# An antibody Fv against a CZB domain-containing protein

The binder covered a mostly helical surface of a CZB domain-containing protein from Chitinibacteraceae, where a short loop and the helices around it presented a mix of hydrophobic, polar and charged side chains. All structures and binding outcomes here were predicted by computer, and none came from an experiment.

Target sequence: MEKLVAANQLNTFVEVSKIDHIAFKFKVYESVAGGAAMPNINDPHQCRFGRWYYEGEGKAQAGNHPVYRELEAPHNEIHQMGSQAFSAWQAGQKSQVIEALNRMENTSLKMIHILDKLID

Starting Fv: VH: EVQLVESGGGLVKPGGSLRLSCAASGFTFGDYEMNWVRQAPGKGLEWVGRINTKANGSPTDYAAPVKGRFTISRDDSKNTLYLQMNSLKSEDTAVYYCTTEDYDPSTNTYIDYWGQGTLVTVSS VL: QSVLTQPPSVSGAPGQRVTISCTGSSSDIGRMILVYWYQQLPGTAPKLIIYGNSNRPSGVPDRFSASKSGPSASLAITGLQAEDEADYYCQSLDFSLDIKEVFGTGTKVTVL

Folding the sequences together gives this model.
């Protein structure tokens, strides 16, 4: 019973984390498309995944999994690319907006695949 | 002085192939994303595709009407951009421009370079 | 099919103000990420007059201005002059599936 509940809690968090990264991507696109102010999401330690990973239950729930440490770099890169896309947009630098958004998309796919491995 | 000079246009039958070239000079060609834009006679501008810098892996993107038929490549040692056009259709008839634009931090200016265009006519 | 819609033509007398709209689909979030405006004089290659939604390249007169709000962009030409008679195109990045580029349908500006 307790092992099944703990496994379901991790699986649920992984699915929520995938949704959060998709939502982050759309917030970046809305900011550059609509001219809205960038949300205060530049700190990777302050989002729901970041709090779980650095300050929360991530280490206890998944810290022994082989891919757990592989999550940090792509998570931080997604935040960095979102910030770079917004900065490039403010400067009117078309090629740099395209580059940052493409890297964000590719790293988001990598993050999703690593998260899937966490719950196999 | 910056120059972009397209060549290789001409008359070709439907289903044929052509390769366009764009010779670049007067700027550091390898540092810039390059684009192909076409304009059918009496019509508007249409983006064909782009190729990014070698530093970014030279990824390419294409407009839907040409994807799978056209291939963009670059040779930075020759300062030349290429467009390989296969399976040509009458709707590909247009003047083809090579172009680049970006912010240049070394001059604190936004650059915008276009060639003169080369005409491709696809007709039986 | 990604299309930016512009009026086919606008006209004005010398010294007047004209505006050109550029509209993407309102159903696509982020469709108009970064808007550019080009002027094409008869028989010539296009020339960039606005980059990054509202910025003018060096050498473009300040009577050209532009703005963007969501799926809509606008170019304004004040103090209209005979030399402004040309075709004008908007262009934007479109991220609906891929990051592609799309031109507007074009607007002919006529000086009366």
């Amino acid at each position: 019973m307790e092992k099944l509940v703990a496994a379901n809690q991790l699986n649920t968090f992984v699915e929520v984390s995938k949704i959060d990264h998709i939502a982050f991507k759309f917030k970046v696109y809305e900011s550059v498309a609509g001219g809205a102010a960038m949300p205060n999401i530049n700190d990777p330690h302050q989002c729901r995944f970041g709090r779980w990973y650095y300050e929360g239950e991530g280490k206890a729930q998944a810290g022994n999994h082989p891919v757990y440490r592989e999550l940090e770099a792509p998570h931080n890169e997604i935040h960095q690319m979102g910030s770079q896309a917004f900065s490039a947009w403010q400067a009117g630098q078309k090629s740099q907006v395209i580059e940052a958004l493409n890297r964000m998309e590719n790293t988001s796919l990598k993050m999703i695949h690593i998260l899937d491995k966490l719950i196999d | 002085e910056v120059q972009l000079v397209e060549s290789g246009g001409g008359l070709v039958k439907p289903g044929g192939s052509l390769r366009l070239s764009c010779a670049a000079s007067g700027f550091t060609f390898g540092d810039y994303e390059m684009n192909w834009v076409r304009q059918a006679p009496g019509k508007g501008l249409e983006w064909v595709g782009r190729i990014n810098t070698k530093a970014n892996g030279s990824p390419t993107d294409y407009a839907a009407p040409v994807k799978g038929r056209f291939t963009i490549s670059r040779d930075d040692s020759k300062n030349t951009l290429y467009l390989q056009m296969n399976s040509l259709k009458s709707e590909d008839t247009a003047v083809y421009y090579c172009t680049t634009e970006d912010y240049d931090p070394s001059t604190n200016t936004y650059i915008d370079y276009w060639g003169q265009g080369t005409l491709v006519t696809v007709s039986s | 099919q990604s299309v930016l819609t512009q009026p086919p033509s606008v006209s004005g007398a010398p010294g007047q103000r004209v505006t050109i709209s550029c509209t993407g689909s309102s159903s696509d979030i982020g469709r108009m990420i970064l808007v550019y405006w080009y002027q094409q004089l008869p028989g010539t290659a296009p020339k960039l007059i606005i980059y990054g939604n509202s910025n003018r390249p060096s050498g473009v007169p300040d009577r050209f201005s532009a703005s963007k709000s969501g799926p809509s962009a606008s170019l304004a030409i004040t103090g209209l002059q005979a030399e402004d008679e040309a075709d004008y195109y908007c262009q934007s990045l479109d991220f609906s599936l891929d990051i592609k580029e799309v031109f507007g349908t074009g607007t002919k500006v006529t000086v009366l």

Binder residues are marked VH or VL and numbered sequentially along each chain, not by an antibody scheme. Unmarked residues belong to the target. Each variant was built on the best design so far, the baseline, and compared with it.

## VH Glu33Pro and Asn52Gly

This variant had proline in place of VH Glu33, which rested on Ser95, and glycine in place of VH Asn52, which had no steady contact. The modelled interaction got stronger, and the pair became the baseline.

The proline packed against Ser95 and Glu99, the glycine grazed Glu99, and VL Gln91 gained a hydrogen bond to Lys94. Less bulk may have let VH settle closer, though neither mutation was tested alone.

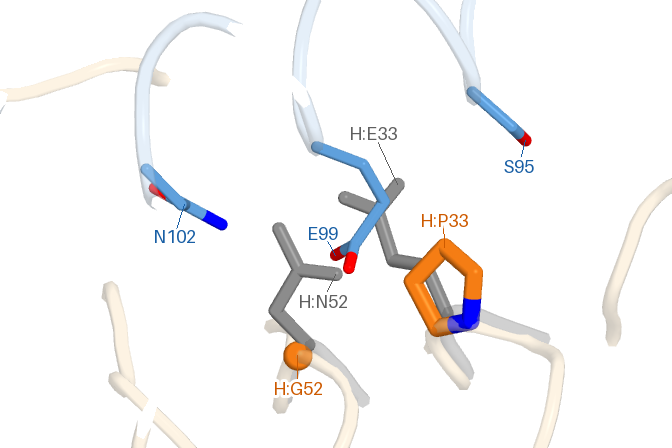
VH Glu33Pro and Asn52Gly near Ser95, Glu99 and Asn102, with the old binder overlaid on the new pose, old side chains gray, new ones orange and target residues blue. Dashes in these pictures mark polar contacts in a single prediction; a bond that most other predictions lack is treated as absent in the text.

## VH Glu101Phe

Phenylalanine went in place of VH Glu101, a CDR-H3 residue salt-bridged to Lys94. The variant was predicted to bind worse and was dropped.

The ring packed on Lys94, its backbone hydrogen-bonded to Ser95, and its neighbours gained bonds to Gln96. These apparently could not make up for the lost charge pair.

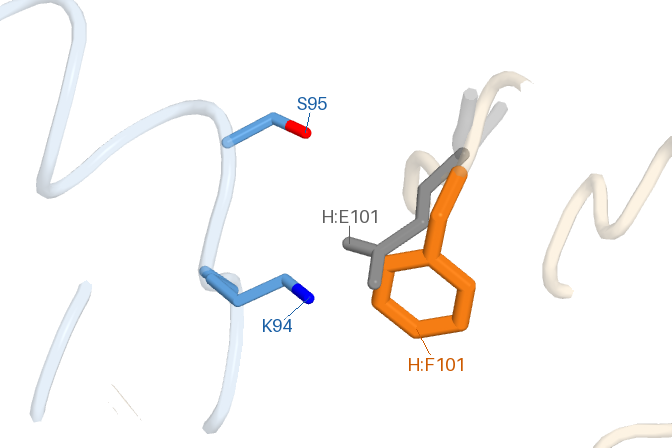
VH Glu101Phe beside Lys94 and Ser95.

## VH Pro33Glu and Tyr110Arg, VL Arg31Gly and Leu93Tyr

Glutamate in place of VH Pro33 and arginine in place of VH Tyr110 came with glycine in place of VL Arg31 and tyrosine in place of VL Leu93. The proline had touched Ser95 and Glu99, the tyrosine Gln93 and the Lys94 backbone, the leucine Lys94 and Ile98, and the arginine only the edge of Ala33. Predicted binding weakened sharply, so the baseline stood.

No reliable pose emerged. Extra positive charge and bulk near Lys94 were plausible causes, but could not be separated.

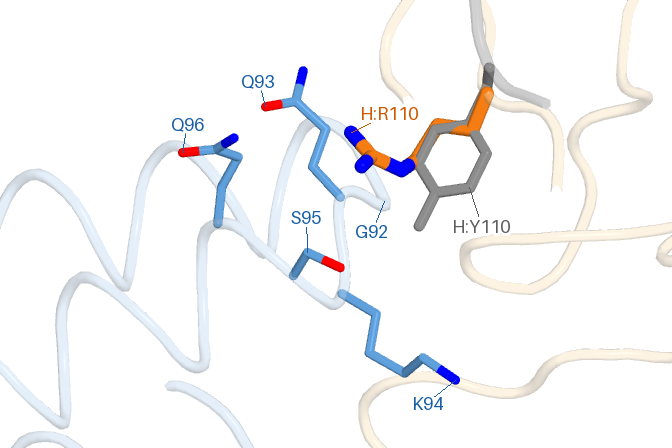
VH Tyr110Arg, overlaid on the earlier pose, near Gln93, Lys94 and Ser95.

## VH Asn56Asp and Tyr103Asp

Aspartate went in place of both VH Asn56 and VH Tyr103. The asparagine had hydrogen-bonded to Glu99 and Asn106 and lain against Arg103, while the tyrosine packed on and bonded to Gln93. The pair was predicted to weaken binding and was not kept.

The complex could not be placed with confidence. Repulsion from Glu99, loss of the ring, or both may have been responsible.

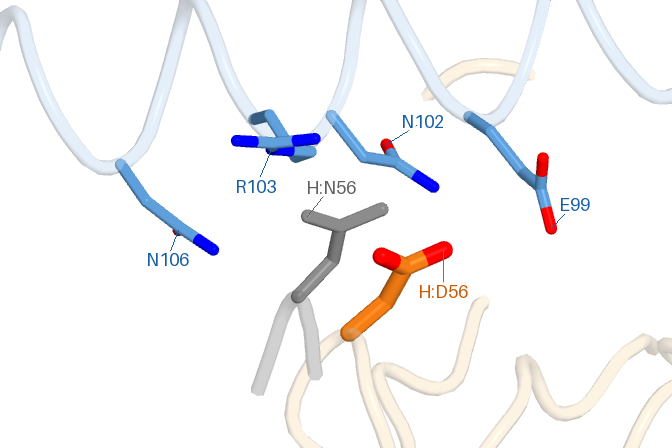
VH Asn56Asp near Glu99, Asn102, Arg103 and Asn106.

## VL Ile33Leu

Leucine was put in place of VL Ile33, which packed on Val32 and made a backbone hydrogen bond to Trp89. Predicted binding hardly changed, and isoleucine stayed.

Leucine lay against Val32, Ala33 and Trp89, suggesting that this hydrophobic patch accepted either shape.

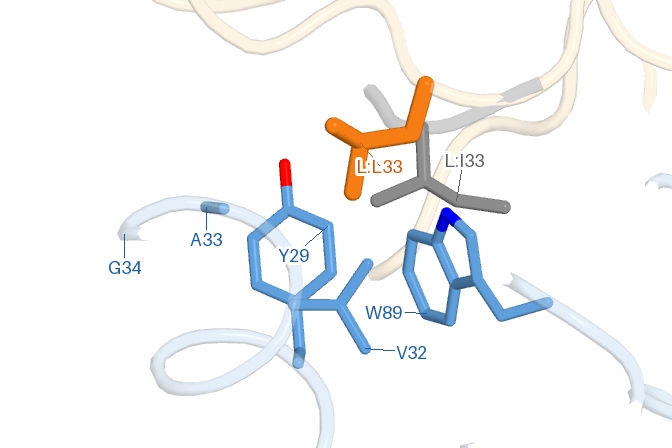
VL Ile33Leu beside Val32, Ala33 and Trp89.

## VH Gly52Lys

This variant carried lysine in place of VH Gly52, which just brushed Glu99. It was predicted to bind far worse and was discarded.

The model found no convincing pose. Although lysine could in principle pair with Glu99, CDR-H2 probably lacked room for it.

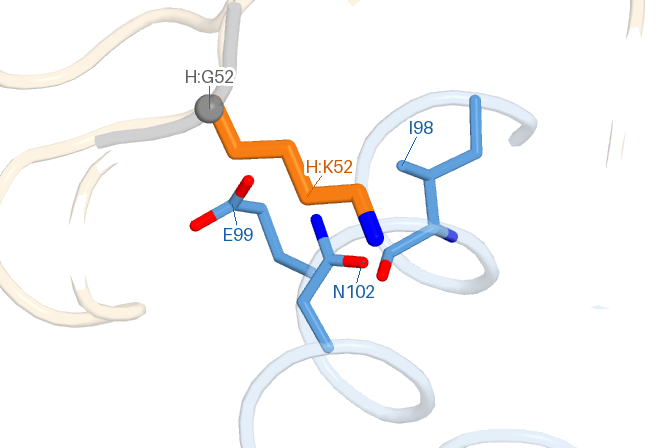
VH Gly52Lys, overlaid on the earlier pose, near Ile98, Glu99 and Asn102.

## VH Pro33Tyr

Tyrosine in place of VH Pro33 altered a contact with Ser95 and Glu99. The modelled interaction stayed about level, and proline was retained.

The ring packed on Ser95 and Ile98, seemingly trading one contact for another of similar worth.

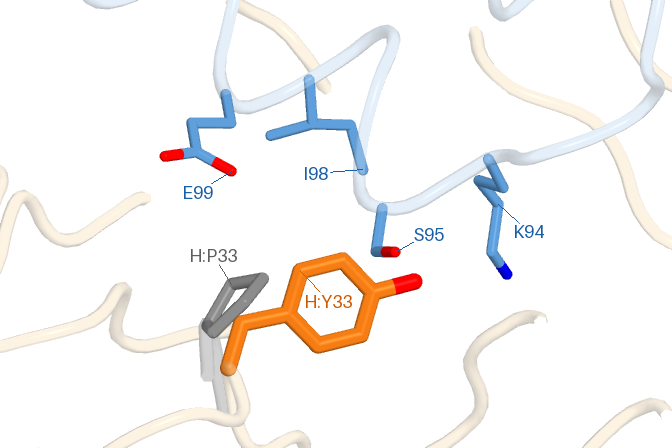
VH Pro33Tyr near Ser95, Ile98 and Glu99.

## VL Met32Gly

Glycine went in place of VL Met32, a CDR-L1 residue that scarcely reached Ala33. This was predicted to strengthen binding and was carried forward.

The glycine backbone hydrogen-bonded to Trp89. VH Glu101 and VH Asp102 gained bonds to Ser95 and Gln96 respectively, while VH Pro33 left Ser95 and VL Phe95 left Tyr29. A more flexible loop may have let the whole Fv reseat.

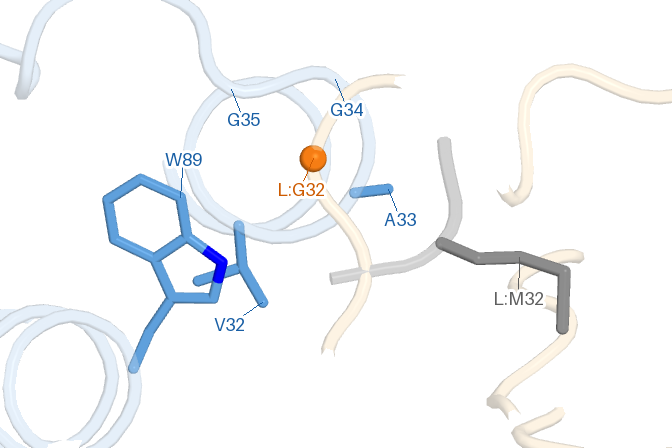
VL Met32Gly near Val32, Ala33 and Trp89, with the old binder overlaid on the new pose.

## VH Gly52Glu and Tyr103Phe, VL Gly32Ser and Glu101Leu

Glutamate in place of VH Gly52 and phenylalanine in place of VH Tyr103 joined serine in place of VL Gly32 and leucine in place of VL Glu101. In that order, the old residues had grazed Glu99, contacted Gln93 and Gln96, bonded to Trp89, and salt-bridged to Lys94. The modelled interaction got much weaker, and none was kept.

There was no dependable pose to inspect. Crowding at VH position 52 and the missing salt bridge were reasonable suspects.

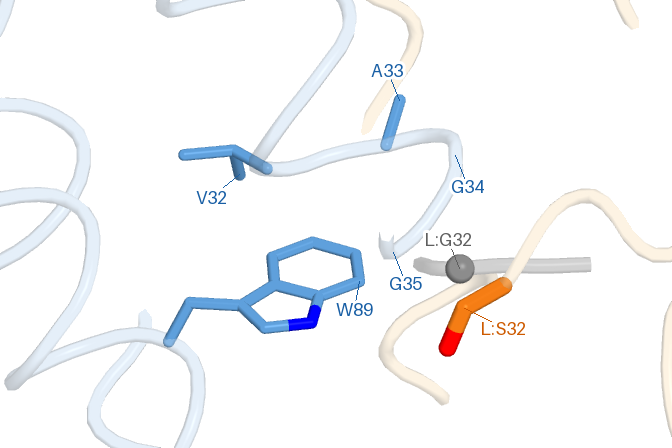
VL Gly32Ser near Val32, Ala33 and Trp89.

## VH Arg50Ile and VL Asp28Ala

Isoleucine went in place of VH Arg50, which packed on Ile98, and alanine in place of VL Asp28, which had no lasting contact. The variant was predicted to bind worse, leaving the baseline unchanged.

Isoleucine touched Ser95 and Ile98, and alanine stayed clear of the target. CDR-H2 gained backbone bonds to Glu99 and Arg103, but VH Asn56 lost its bond to the Glu99 backbone and VL Leu34 left Gly92. These mixed changes gave no clear explanation.

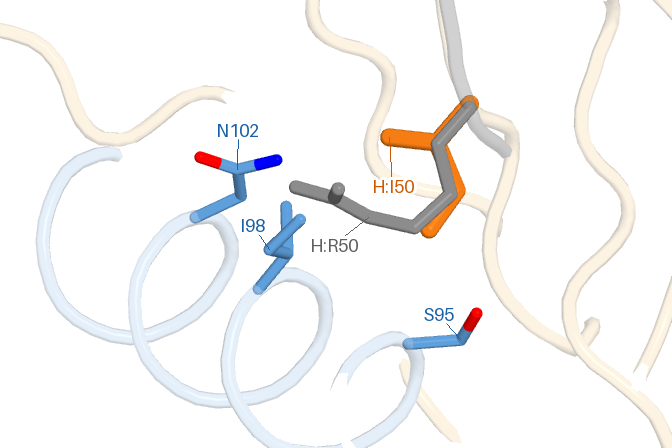
VH Arg50Ile near Ser95, Ile98 and Asn102, with the old binder overlaid on the new pose.

## VH Pro33Glu and Glu101Gln

This variant combined glutamate in place of VH Pro33, then resting on Glu99, with glutamine in place of VH Glu101, which salt-bridged to Lys94 and hydrogen-bonded to Ser95. Binding was predicted to be much worse, and both were rejected.

The new glutamate packed on Ser95, the glutamine made no steady contact, and VH Thr53 let go of Glu99. Losing the charge opposite Lys94 was a likely contributor, as with phenylalanine there.

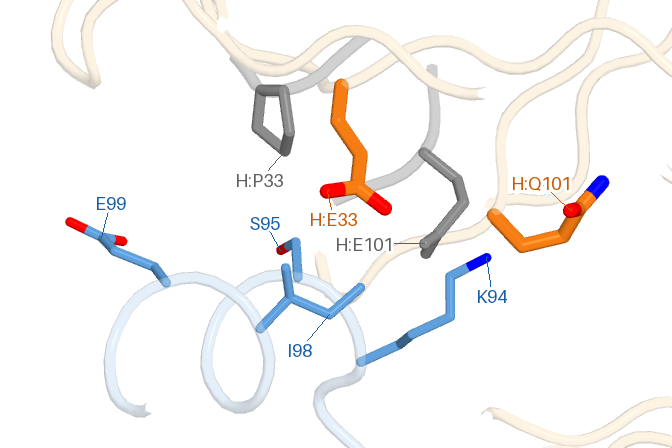
VH Pro33Glu and Glu101Gln near Lys94, Ser95, Ile98 and Glu99.

## VH Asp102Met

Methionine was tried in place of VH Asp102, which packed on Ser95 and hydrogen-bonded to Gln96. Predicted binding was essentially the same, so the baseline held.

Methionine did not engage the target. VL contacts with Phe26 and Tyr29 appeared as some VH contacts faded, and the aspartate seemed dispensable.

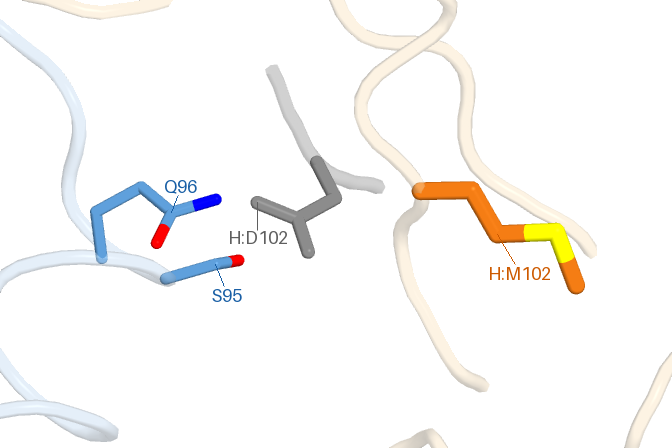
VH Asp102Met near Ser95 and Gln96.

## VH Arg50Leu and Glu101Thr, VL Tyr36Trp and Leu93Lys

Leucine in place of VH Arg50 and threonine in place of VH Glu101 accompanied tryptophan in place of VL Tyr36 and lysine in place of VL Leu93. The arginine had packed on Ile98, and the others had all touched Lys94. The set was predicted to weaken binding greatly and was abandoned.

No trustworthy pose resulted. Removing an acid while adding positive charge and bulk probably spoiled the surroundings of Lys94.

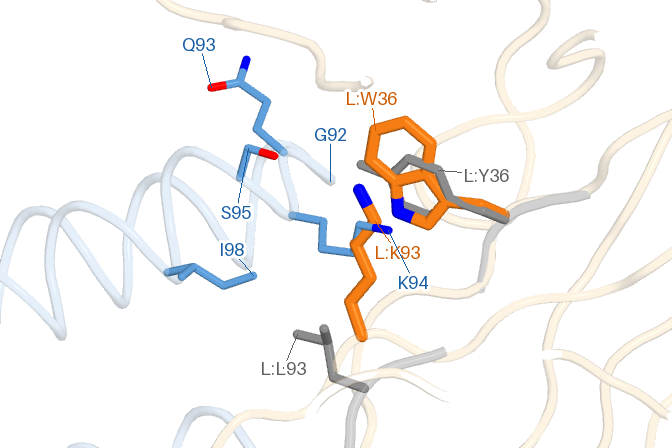
VL Leu93Lys and Tyr36Trp, overlaid on the earlier pose, near Gly92, Lys94 and Ile98.

## VH Asp102Gly

Glycine in place of VH Asp102 removed the side chain of a residue touching Ser95 and Gln96. The modelled interaction got stronger, making this the baseline.

Glycine only skimmed those residues, and VH Thr53 gained a backbone bond to Glu99. Since methionine had brought no gain, backbone freedom may have mattered more than losing the charge.

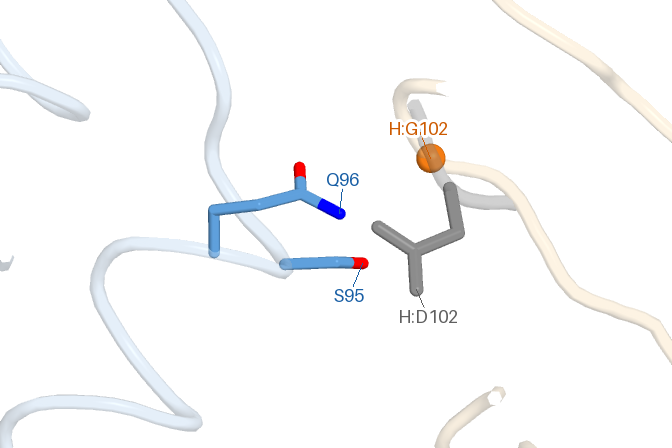
VH Asp102Gly near Ser95 and Gln96.

## VL Glu101Leu

Leucine went in place of VL Glu101, the CDR-L3 salt-bridge partner of Lys94, this time alone. It was predicted to bind worse, and glutamate stayed.

Leucine still packed on Lys94 but could not offset its charge, the probable reason for the decline.

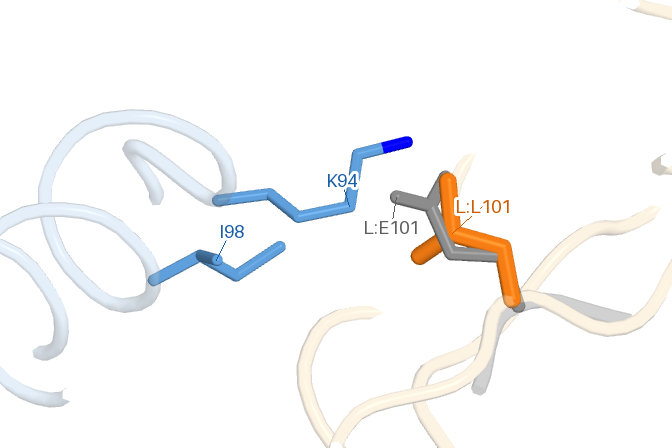
VL Glu101Leu beside Lys94 and Ile98.

## VL Gly52Ser

Serine was put in place of VL Gly52, a CDR-L2 residue in faint contact with Gly92. The modelled interaction got weaker, so glycine remained.

Serine packed on Gly92 and hydrogen-bonded to its backbone, but VH Tyr110 left Gln93 and VL Ile99 left Ile98. Even this small side chain may have nudged the Fv out of position.

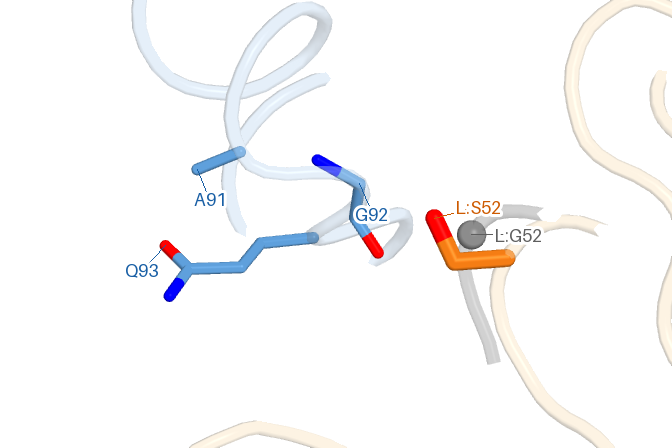
VL Gly52Ser beside Ala91, Gly92 and Gln93.

## VH Pro33Glu and Gly102Gln, VL Arg31Leu and Tyr36Glu

Glutamate in place of VH Pro33 and glutamine in place of VH Gly102 came with leucine in place of VL Arg31 and glutamate in place of VL Tyr36. The proline had packed on Glu99, the glycine had skimmed Ser95 and Gln96, and the arginine had brushed Ala33 and Gly34. The tyrosine had lain on Lys94 and bonded to the backbones of Gly92 and Lys94. The variant was predicted to bind better and was adopted.

VL Glu36 formed another salt bridge to Lys94. VH Glu33 packed on Ile98 and Glu99 and bonded to the latter's backbone despite their like charges, while VH Thr53 lost hold of Glu99. VH Gln102 grazed Ser95, and VL Leu31 made no steady contact. The new bridge was an attractive explanation but was never isolated. The result also suggested that VH Glu33 alone had not caused the earlier setbacks.

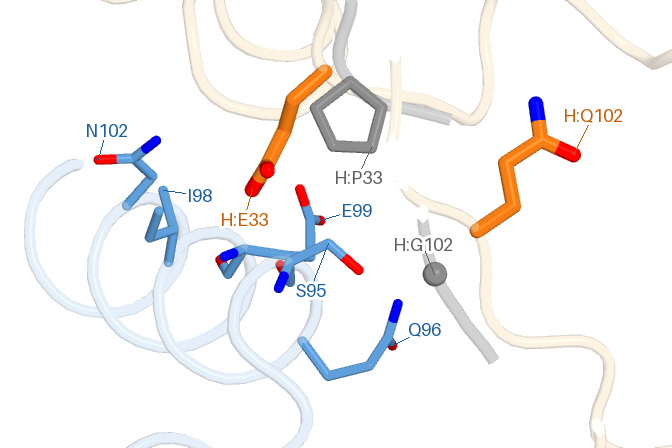
VH Pro33Glu and Gly102Gln near Ser95, Gln96, Ile98 and Glu99.

## The resulting design

That variant was the best overall, predicted to bind far better than the start, with moderate confidence in its interface. It differed from the start by VH Gly52 and Gln102 and VL Leu31, Gly32 and Glu36.

Final Fv: VH: EVQLVESGGGLVKPGGSLRLSCAASGFTFGDYEMNWVRQAPGKGLEWVGRIGTKANGSPTDYAAPVKGRFTISRDDSKNTLYLQMNSLKSEDTAVYYCTTEQYDPSTNTYIDYWGQGTLVTVSS VL: QSVLTQPPSVSGAPGQRVTISCTGSSSDIGLGILVEWYQQLPGTAPKLIIYGNSNRPSGVPDRFSASKSGPSASLAITGLQAEDEADYYCQSLDFSLDIKEVFGTGTKVTVL

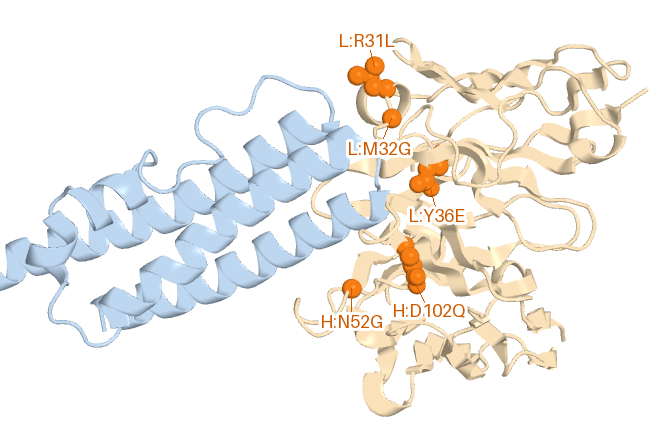
The final complex, with the target pale blue, the binder pale orange and side chains that differ from the start as orange spheres.

## What the predictions favored

The predictions favored acidic side chains around Lys94, supplied by VH Glu101, VL Glu101 and VL Glu36. Every variant that removed either Glu101 was predicted to bind worse. Hydrophobic residues completed the interface: VL Ile33, Leu34, Phe95 and Ile99 covered Val32, Ala33, Trp89, Val97, Ile98 and Leu101. VH Tyr103 and Tyr110 lay over Gln93, and the neutral VH Asn56 hydrogen-bonded to Glu99.

Glycine was favored at position 52 of both chains and at VL position 32, whereas VH positions 33 and 102 tolerated varied side chains. The changes to avoid were neutralizing the partners of Lys94 and enlarging either Gly52. Positive charge near Lys94 and an acid at VH position 56 also looked unfavorable, though both were tested only in combinations.